# Fitting a minibinder to an SRPBCC family protein

How can a small helical protein cover an oily patch while also accommodating the positive charges around it? That was the problem posed by this site on an SRPBCC family protein from Hoeflea. A helix and a nearby loop exposed hydrophobic side chains, with arginine and lysine close by. Burying nonpolar surface is generally favorable, but burying a charge without a partner is costly.

Target sequence: MGSRNDAPRPSLKVFVNAAPVAVFSVLSDMENRASFLSSVRRVIKVQPLPVEAGTSVREKRAIGTVFSRSFRIVEYRPPDYIAFSQRWLGLPIRLEITLRDERGGTLVTAHVASYPMAALRPIVRLIAAHWLRQWENDLSDIKRHVEPRANPAWREKLQDRQSSGPSGGSRRPSK

Starting binder, 64 residues: MEFYSEEELREIYESMLRRLRKMYERGGGVDPEEFREQEASAREIYRDIVEENRRRIEEYRRRR

Computed backbone of the complex, before any changes:
């Protein structure tokens, strides 16, 4: 009876070849989710800004049936932890994402944590598996977005834009 | 790991839908459009859960 309750929580891990601050920056970029997540058709609302614990997001999603989904940031600890909460049929579903620095990259661990109601305990792991599969796709999109932008050449291009504008006003000799 | 009968899954799903409808009827926290979106989402997730349960059972039987 109690042994089933001791089973590990459903989780997934993704390694991202970028520093935790870079990964967290994309992971927490709520207004631009449609630009890097294939699962998001558009973001409808993000309030309040800037992003913090308590920020709510409403978006149209595009995987399976197109529908609106709302969630809220419930923990916000840059650069290494963020947690989201949403309600599905009155069931609170909490997604917890930990970022750990590993050799200059980031190990991203996502857990689905639910606060079970007794009636749902038989299927809570299947529900969690469904949500984790959606997150696996999203984390893969985040990885594809972050890794090229963490490249030193990308950083130099961004810095040139800030300091000198678009025309070829760079006068620095390469050293 | 854990397997469920499909009757058990259906009974849980139908119970949740009845609960959602009662919440809507009492005016407790959902508008009609949100109710319809939640009901559609529940149907899609239920189908996924049934398919995943079948997949786990079949994989377990094939491993022996």
């Amino acid at each position: 009876m109690g042994s089933r309750n001791d089973a590990p929580r459903p989780s997934l891990k993704v390694f991202v070849n970028a520093a935790p601050v870079a990964v967290f920056s994309v992971l927490s970029d709520m207004e631009n989710r449609a630009s890097f997540l294939s699962s998001v058709r558009r973001v409808i609302k993000v309030q309040p800004l800037p992003v913090e614990a308590g920020t709510s997001v409403r978006e149209k999603r595009a995987i399976g049936t197109v529908f609106s989904r709302s969630f809220r940031i419930v923990e916000y600890r840059p650069p290494d932890y963020i947690a989201f909460s949403q309600r599905w049929l009155g069931l609170p579903i909490r997604l917890e994402i930990t970022l750990r620095d590993e050799r200059g990259g980031t190990l991203v661990t996502a857990h689905v944590a639910s606060y079970p109601m007794a009636a749902l305990r038989p299927i809570v792991r299947l529900i969690a598996a469904h949500w984790l599969r959606q997150w696996e796709n999203d984390l893969s999109d985040i990885k594809r977005h972050v890794e090229p932008r963490a490249n030193p050449a990308w950083r130099e291009k961004l810095q040139d834009r800030q300091s000198s504008g678009p025309s070829g006003g760079s006068r620095r000799p390469s050293k | 790991m854990e397997f469920y009968s499909e009757e058990e899954l259906r009974e849980i799903y139908e119970s949740m839908l009845r609960r959602l409808r009662k919440m809507y009827e009492r005016g407790g926290g959902v508008d009609p459009e949100e109710f319809r979106e939640q009901e559609a989402s529940a149907r899609e997730i239920y189908r996924d859960i049934v398919e995943e349960n079948r997949r786990r059972i079949e994989e377990y039987r094939r491993r022996r």

The binder began with an N-terminal loop and two helices. Its second helix ran from the target's strand residue R58, past W88 and L89, to the target helix bearing L126, H130 and R133. Its loop and first helix lay against target P122, I123 and L89.

Nothing was measured: every structure and outcome here came from computational prediction. Each candidate was made by substitution in the best design so far, called the parent, and compared with it.

## 1. Y4→M

For the Y4→M variant, the predicted affinity improved. In the binder's loop, tyrosine had hydrogen-bonded to the backbone of target P122 and rested against P122, I123 and L126. Methionine kept only the nonpolar contacts with P122 and I123.

Elsewhere, binder I49 reached target I123 and binder N53 reached L126, while the first helix lost contact with target M117 and L120. The slimmer, flexible side chain may have let the second helix settle closer, outweighing the lost hydrogen bond. This candidate became the parent.

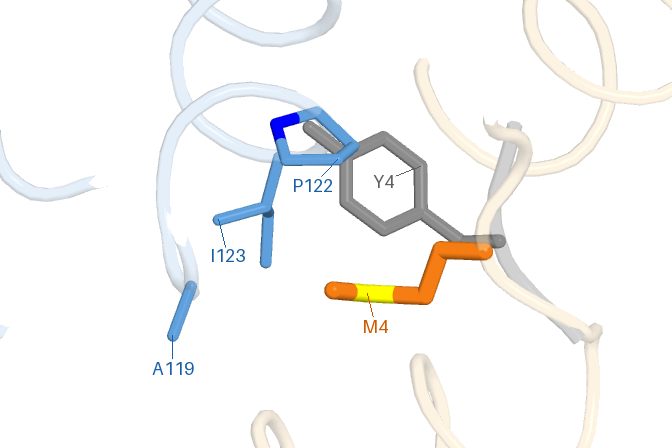
Y4→M near target A119, P122 and I123, with the old binder laid onto the new pose; the old side chain is gray, the new one orange and target residues blue. In every panel, a dashed line is a polar contact in that particular model; only those that persist from model to model count as bonds in the text.

## 2. E37→D, A42→I and E44→Y

Introducing E37→D, A42→I and E44→Y into the second helix was predicted to weaken binding. D37 kept the salt bridge to target K60 and added a hydrogen bond to S68. Position 42 traded target L89 for W88, and Y44 reached target I63, F67 and H130.

However, the binder shifted, and its L9 and I49 lost target I123. New local contacts apparently did not repay that disturbance, though no single substitution could be blamed.

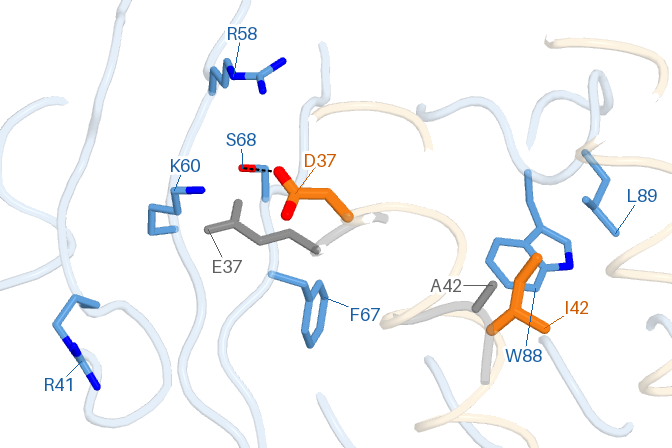
E37→D and A42→I near target K60, S68, W88 and L89.

## 3. E44→Q and E52→K

In terms of predicted binding, E44→Q with E52→K was a large step backward, leaving no reliable placement for the binder. Its E44 had only grazed target T65, but E52 had lain against L126 and A129 and formed a salt bridge with R133. Lysine would put a positive charge beside that arginine, a plausible cause that this pair did not isolate.

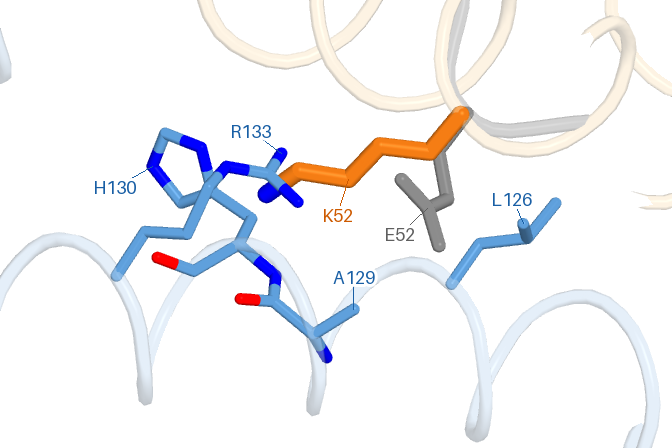
E52→K near target L126, A129 and R133, with the variant laid onto the parent's pose.

## 4. I45→N, I49→N and E52→Q

Modeled binding deteriorated sharply after I45→N, I49→N and E52→Q, and no dependable complex emerged. Binder I45 had covered target W88 and H130, and I49 had covered I123, L126 and I127. Asparagine is poorly suited to such surfaces because its amide needs hydrogen-bond partners. Glutamine also removed the charge facing target R133, so both kinds of attraction were probably compromised.

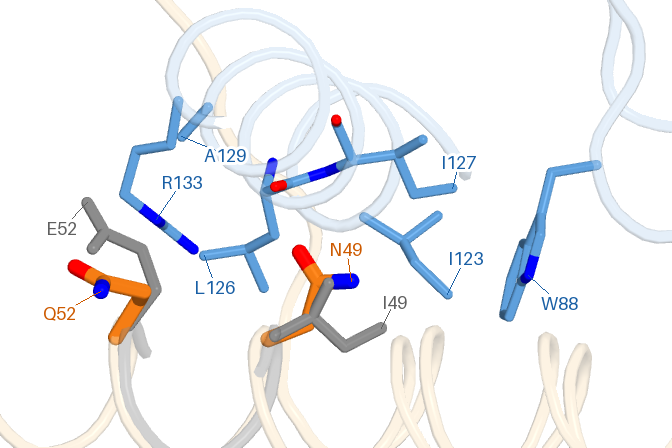
I49→N and E52→Q near target I123, L126, I127 and R133, with the variant laid onto the parent's pose.

## 5. A40→M, E44→Y and N53→W

When A40→M, E44→Y and N53→W were modeled, the complex was destabilized. Binder A40 had sat against target F67, whereas methionine merely brushed V66. Y44 met target G64, W53 touched L126 as asparagine had, and binder I49 lost target I123. The larger side chains seemed to find little additional surface to bury.

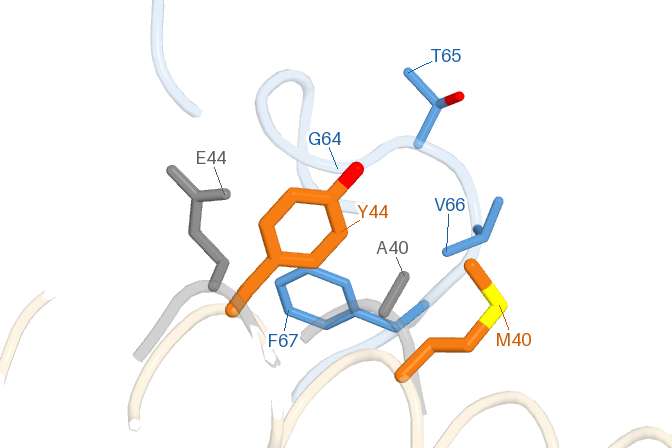
E44→Y and A40→M near target G64, T65, V66 and F67.

## 6. A42→L and E44→M

A42→L with E44→M left the binder's predicted hold looser than the parent's. Leucine touched target L89, as alanine had, and methionine reached G64. The binder moved: its M23 gained target R87 and G90, but its L9 lost I123 and L126. Both candidates that enlarged position 42 had shifted, suggesting limited room there, although both also changed position 44.

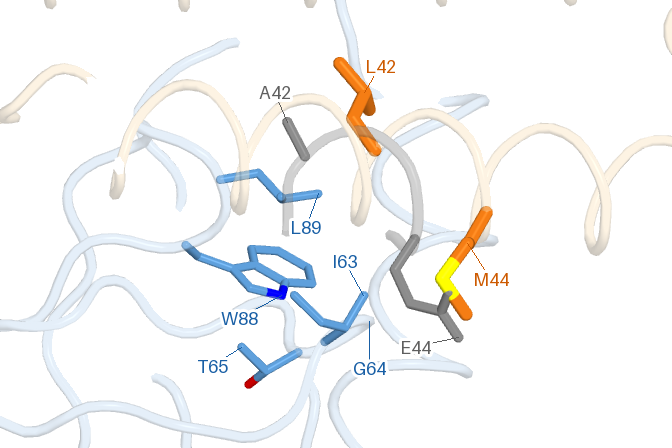
A42→L and E44→M near target G64, T65, W88 and L89.

## 7. E34→Y

For the E34→Y variant, the computed affinity declined. This second-helix glutamate had formed a salt bridge with target R58, and tyrosine found no lasting partner. The binder repositioned, gaining hydrogen bonds to target W88 and the L89 backbone while its L9 and I49 lost I123. The charge pair had probably helped anchor this end of the helix.

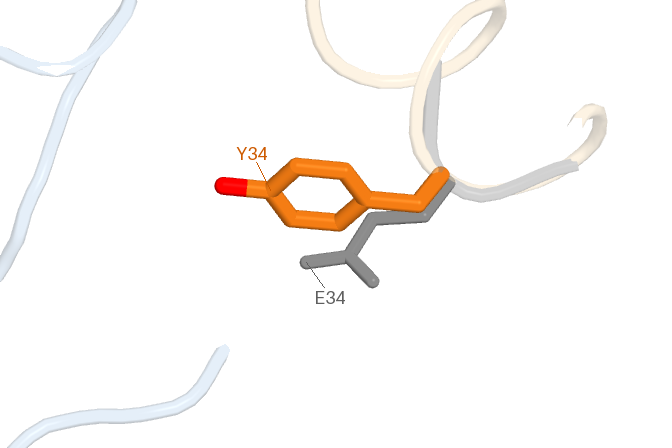
E34→Y, with the old binder laid onto the new pose.

## 8. M16→F, E37→D and I45→V

With M16→F, E37→D and I45→V introduced, binding was predicted to improve greatly. On the first helix, F16 lay against target L89 and G90, where methionine had met L89 and L91. On the second, the shorter D37 kept the K60 salt bridge and nestled against target F67 and S68. V45 retained target W88 and exchanged H130 for L89.

Binder S41 also gained a hydrogen bond to target R69, and binder D48 a salt bridge to R133. Shorter side chains that preserved charge and hydrophobicity may have allowed a closer fit. The credit belonged to the set, especially as D37 had also appeared in the weaker candidate 2. All three passed into the new parent.

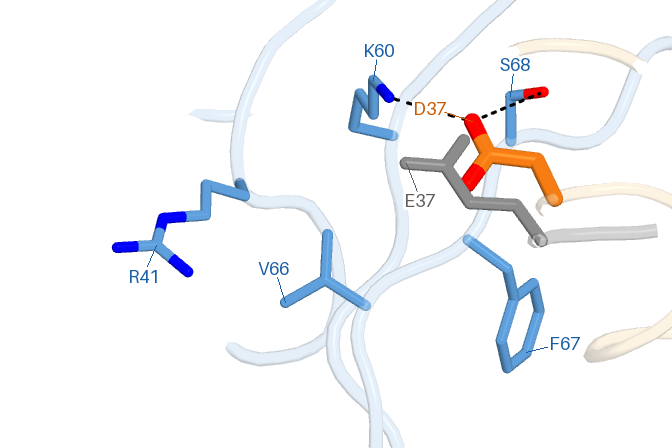
E37→D near target K60, F67 and S68.

## 9. E2→V and F35→Y

In terms of predicted binding, E2→V with F35→Y was an improvement over the parent. In the binder's loop, glutamate had only skimmed target P122, while valine settled against its nonpolar ring. Position 35 made no persistent target contact with either side chain, and binder V45 gained target H130. Valine offered the more visible explanation, but was not tested alone. Both substitutions were carried forward.

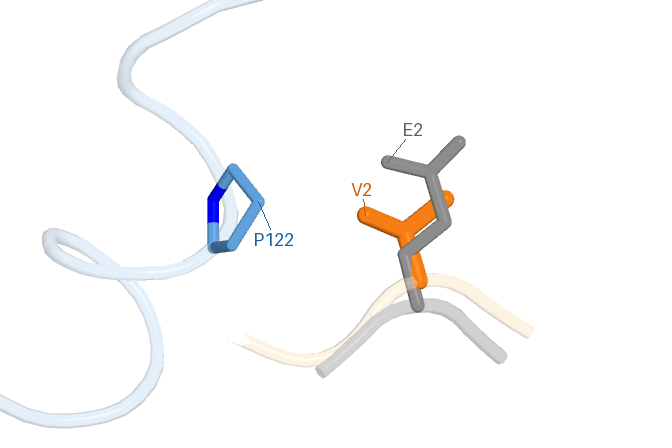
E2→V beside target P122.

## 10. L17→M

Predicted binding deteriorated markedly after L17→M. Neither side chain at this first-helix position held a contact with the target, yet the second helix lost its interactions with target R58, R69 and F67. Direct contacts did not explain this; leucine may have supported the arrangement of the binder's own helices.

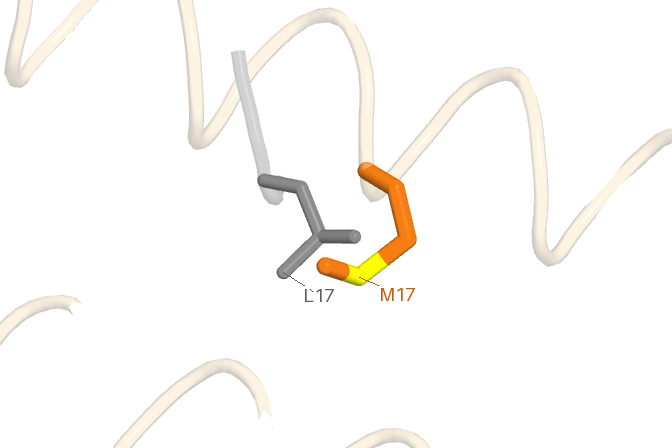
L17→M, with no target residue close enough to draw.

## 11. Y13→R

When Y13→R was modeled, the complex was strongly destabilized. This first-helix tyrosine had been at the fringe of target L89, and arginine made no stable contact. The binder shifted so that its F16 met target W88 and I127, while its M4 lost P122 and I123 and its L9 lost I123. Replacing an aromatic ring with a charge so near the hydrophobic patch may have upset the seating of the helix.

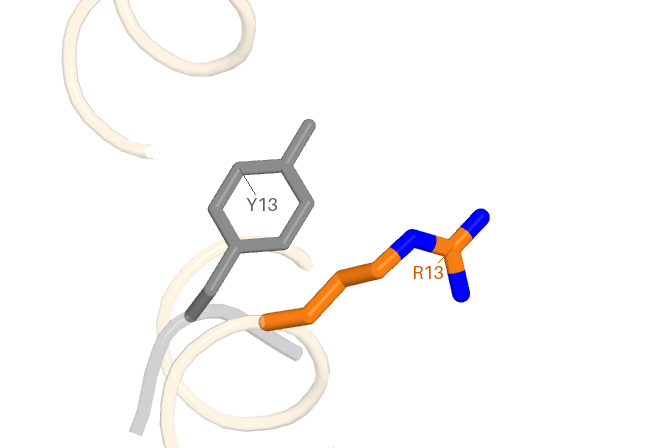
Y13→R, with the old binder laid onto the new pose.

## 12. R19→M and M23→E

Together, R19→M and M23→E loosened the predicted hold on the target. On the first helix, R19 had lightly touched target L89 and G90, and methionine lost even that. Position 23 stayed clear of the target, while binder V45 lost target H130. These small changes did not reveal which substitution mattered.

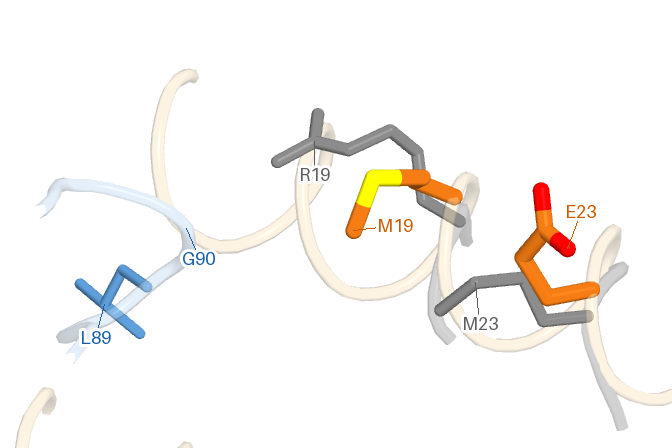
R19→M and M23→E near target L89 and G90.

## 13. M23→E

For the M23→E variant, the predicted affinity held about steady. Neither side chain engaged the target, which probably explained the tolerance. By subtraction, R19→M became the likely liability in candidate 12. The parent was retained.

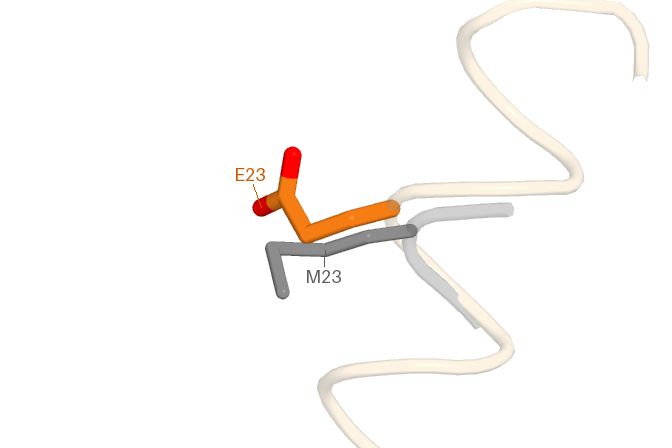
M23→E, with no target residue close enough to draw.

## 14. R19→M, M23→E and Q38→F

Introducing R19→M, M23→E and Q38→F was predicted to weaken binding severely, and the binder could not be placed with confidence. Its second-helix Q38 had no regular target contact in the parent, although it had hydrogen-bonded to the target's L89 backbone in the starting design. This was a larger loss than in candidate 12, suggesting that phenylalanine added a penalty.

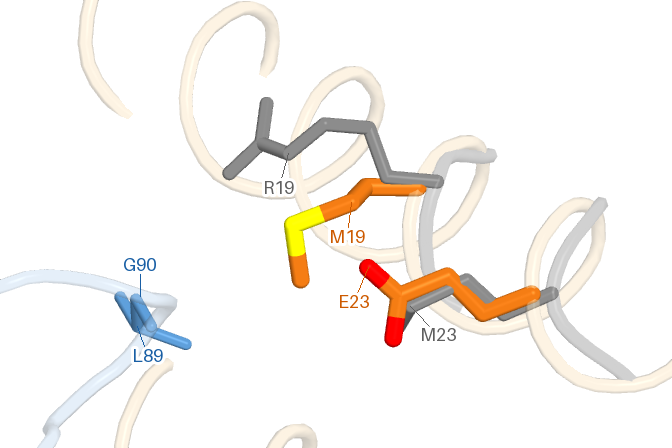
M23→E and R19→M near target L89 and G90, with the variant laid onto the parent's pose.

## 15. S15→I and R19→M

In terms of predicted binding, S15→I with R19→M was a major step backward, with no trustworthy pose. Binder S15 had not engaged the target, and R19 only marginally, so the contacts left the size of the loss unexplained. Both substitutions made the first helix more hydrophobic, perhaps favoring competing arrangements.

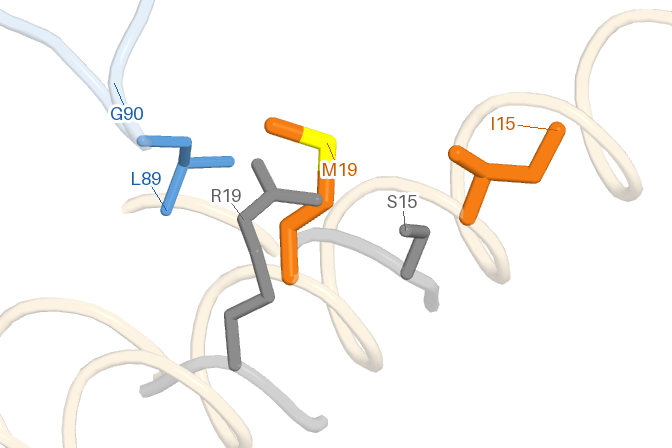
R19→M and S15→I near target L89 and G90.

## 16. M23→E and Q38→F

Modeled binding deteriorated greatly after M23→E and Q38→F, again without a reliable complex. Since M23→E alone had been tolerated, this implicated Q38→F, even with binder R19 intact. No lost contact accounted for it, but a bulky ring might have crowded the target's L89 loop or the binder's other helix.

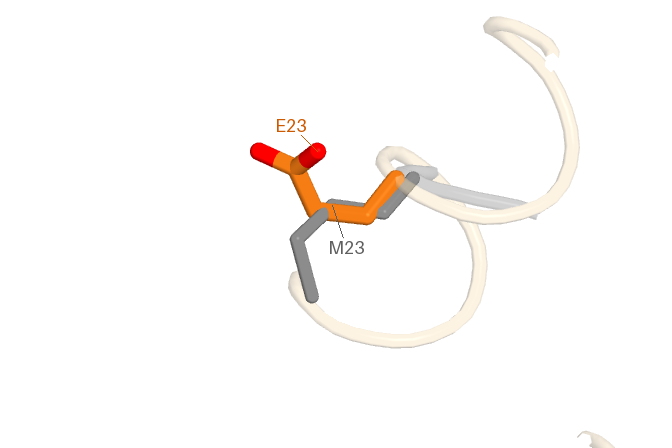
M23→E, with the variant laid onto the parent's pose.

## 17. R56→V

When R56→V was modeled, the complex was destabilized. This second-helix arginine had been near target R125, so removing it might have relieved repulsion. However, valine found no target partner, and binder V45 lost target H130. The contacts gave no clear explanation; valine's lower helix propensity was one possibility.

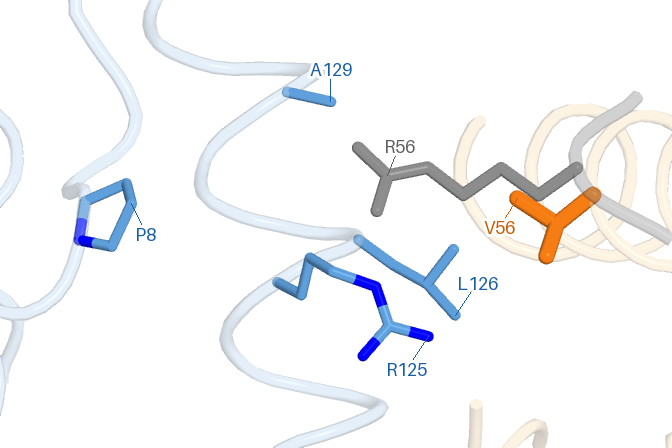
R56→V near target R125, L126 and A129.

## 18. E33→A

E33→A left the predicted hold looser than the parent's. This second-helix glutamate had formed a salt bridge with target K60, which alanine could not replace. Although binder D37 also paired with that lysine, E33 was apparently not redundant.

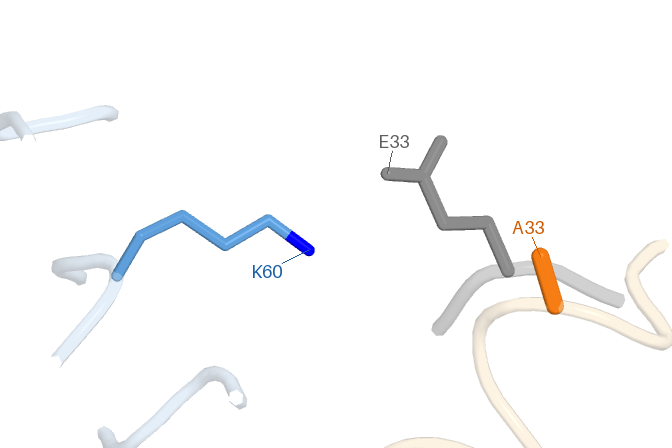
E33→A beside target K60.

## 19. F3→I, R19→M and E52→Q

For the variant with F3→I, R19→M and E52→Q, the predicted affinity declined steeply. Loop position 3 remained free of the target, and M19 only grazed target L89. Q52 still touched target R133 but lost the salt bridge and the contacts with L126 and A129. The binder shifted, its L9 leaving target I123 and L126. Neutralizing E52 plausibly contributed, but R19→M was already suspect.

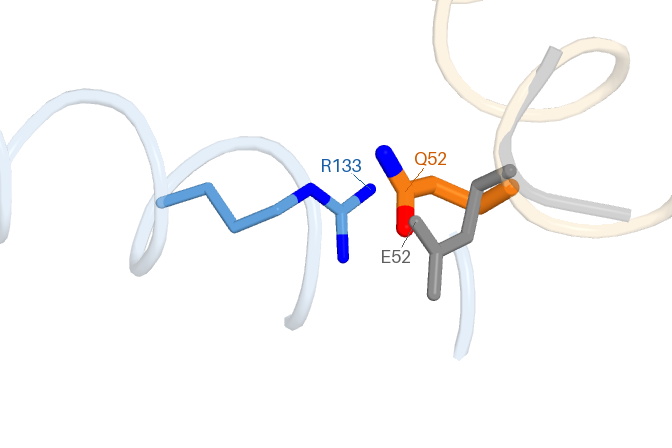
E52→Q beside target R133, with the old binder laid onto the new pose.

## What the predictions favor

Candidate 9 was the best overall, carrying E2→V, Y4→M, M16→F, F35→Y, E37→D and I45→V. Its interface was modeled with confidence, and its predicted binding was far better than the starting design's.

Final sequence: MVFMSEEELREIYESFLRRLRKMYERGGGVDPEEYRDQEASAREVYRDIVEENRRRIEEYRRRR

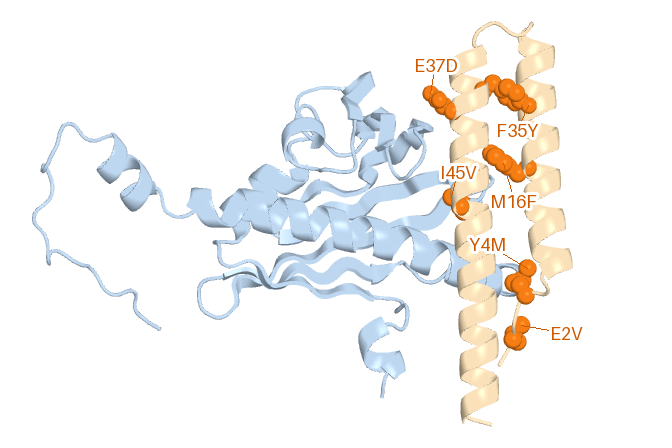
The final complex, with the target pale blue, the binder pale orange and side chains that differ from the start as orange spheres.

The predictions favored a well-fitted hydrophobic center. Binder V2, M4, L9, I12 and I49 together covered target P122, I123, L126 and I127, while binder F16 and V45 covered the region around target W88 and L89. Several weaker candidates lost contact with target I123 even as they gained contacts elsewhere.

Around that center, the models favored acidic side chains facing the target's positive charges: binder E34 for R58, E33 and D37 for K60, and D48 and E52 for R133. The evidence was most direct for E33 and E34, which were replaced singly. The small, polar binder S41 supplied hydrogen bonding to target R69.

The predictions argued against removing those acids, placing polar residues at binder positions 45 and 49, or adding bulk at 38, 40, 42 and 44, although these last changes and the polar ones were seen only in combinations. They also favored keeping binder Y13, L17, R19 and R56, whose value was not apparent from target contacts alone.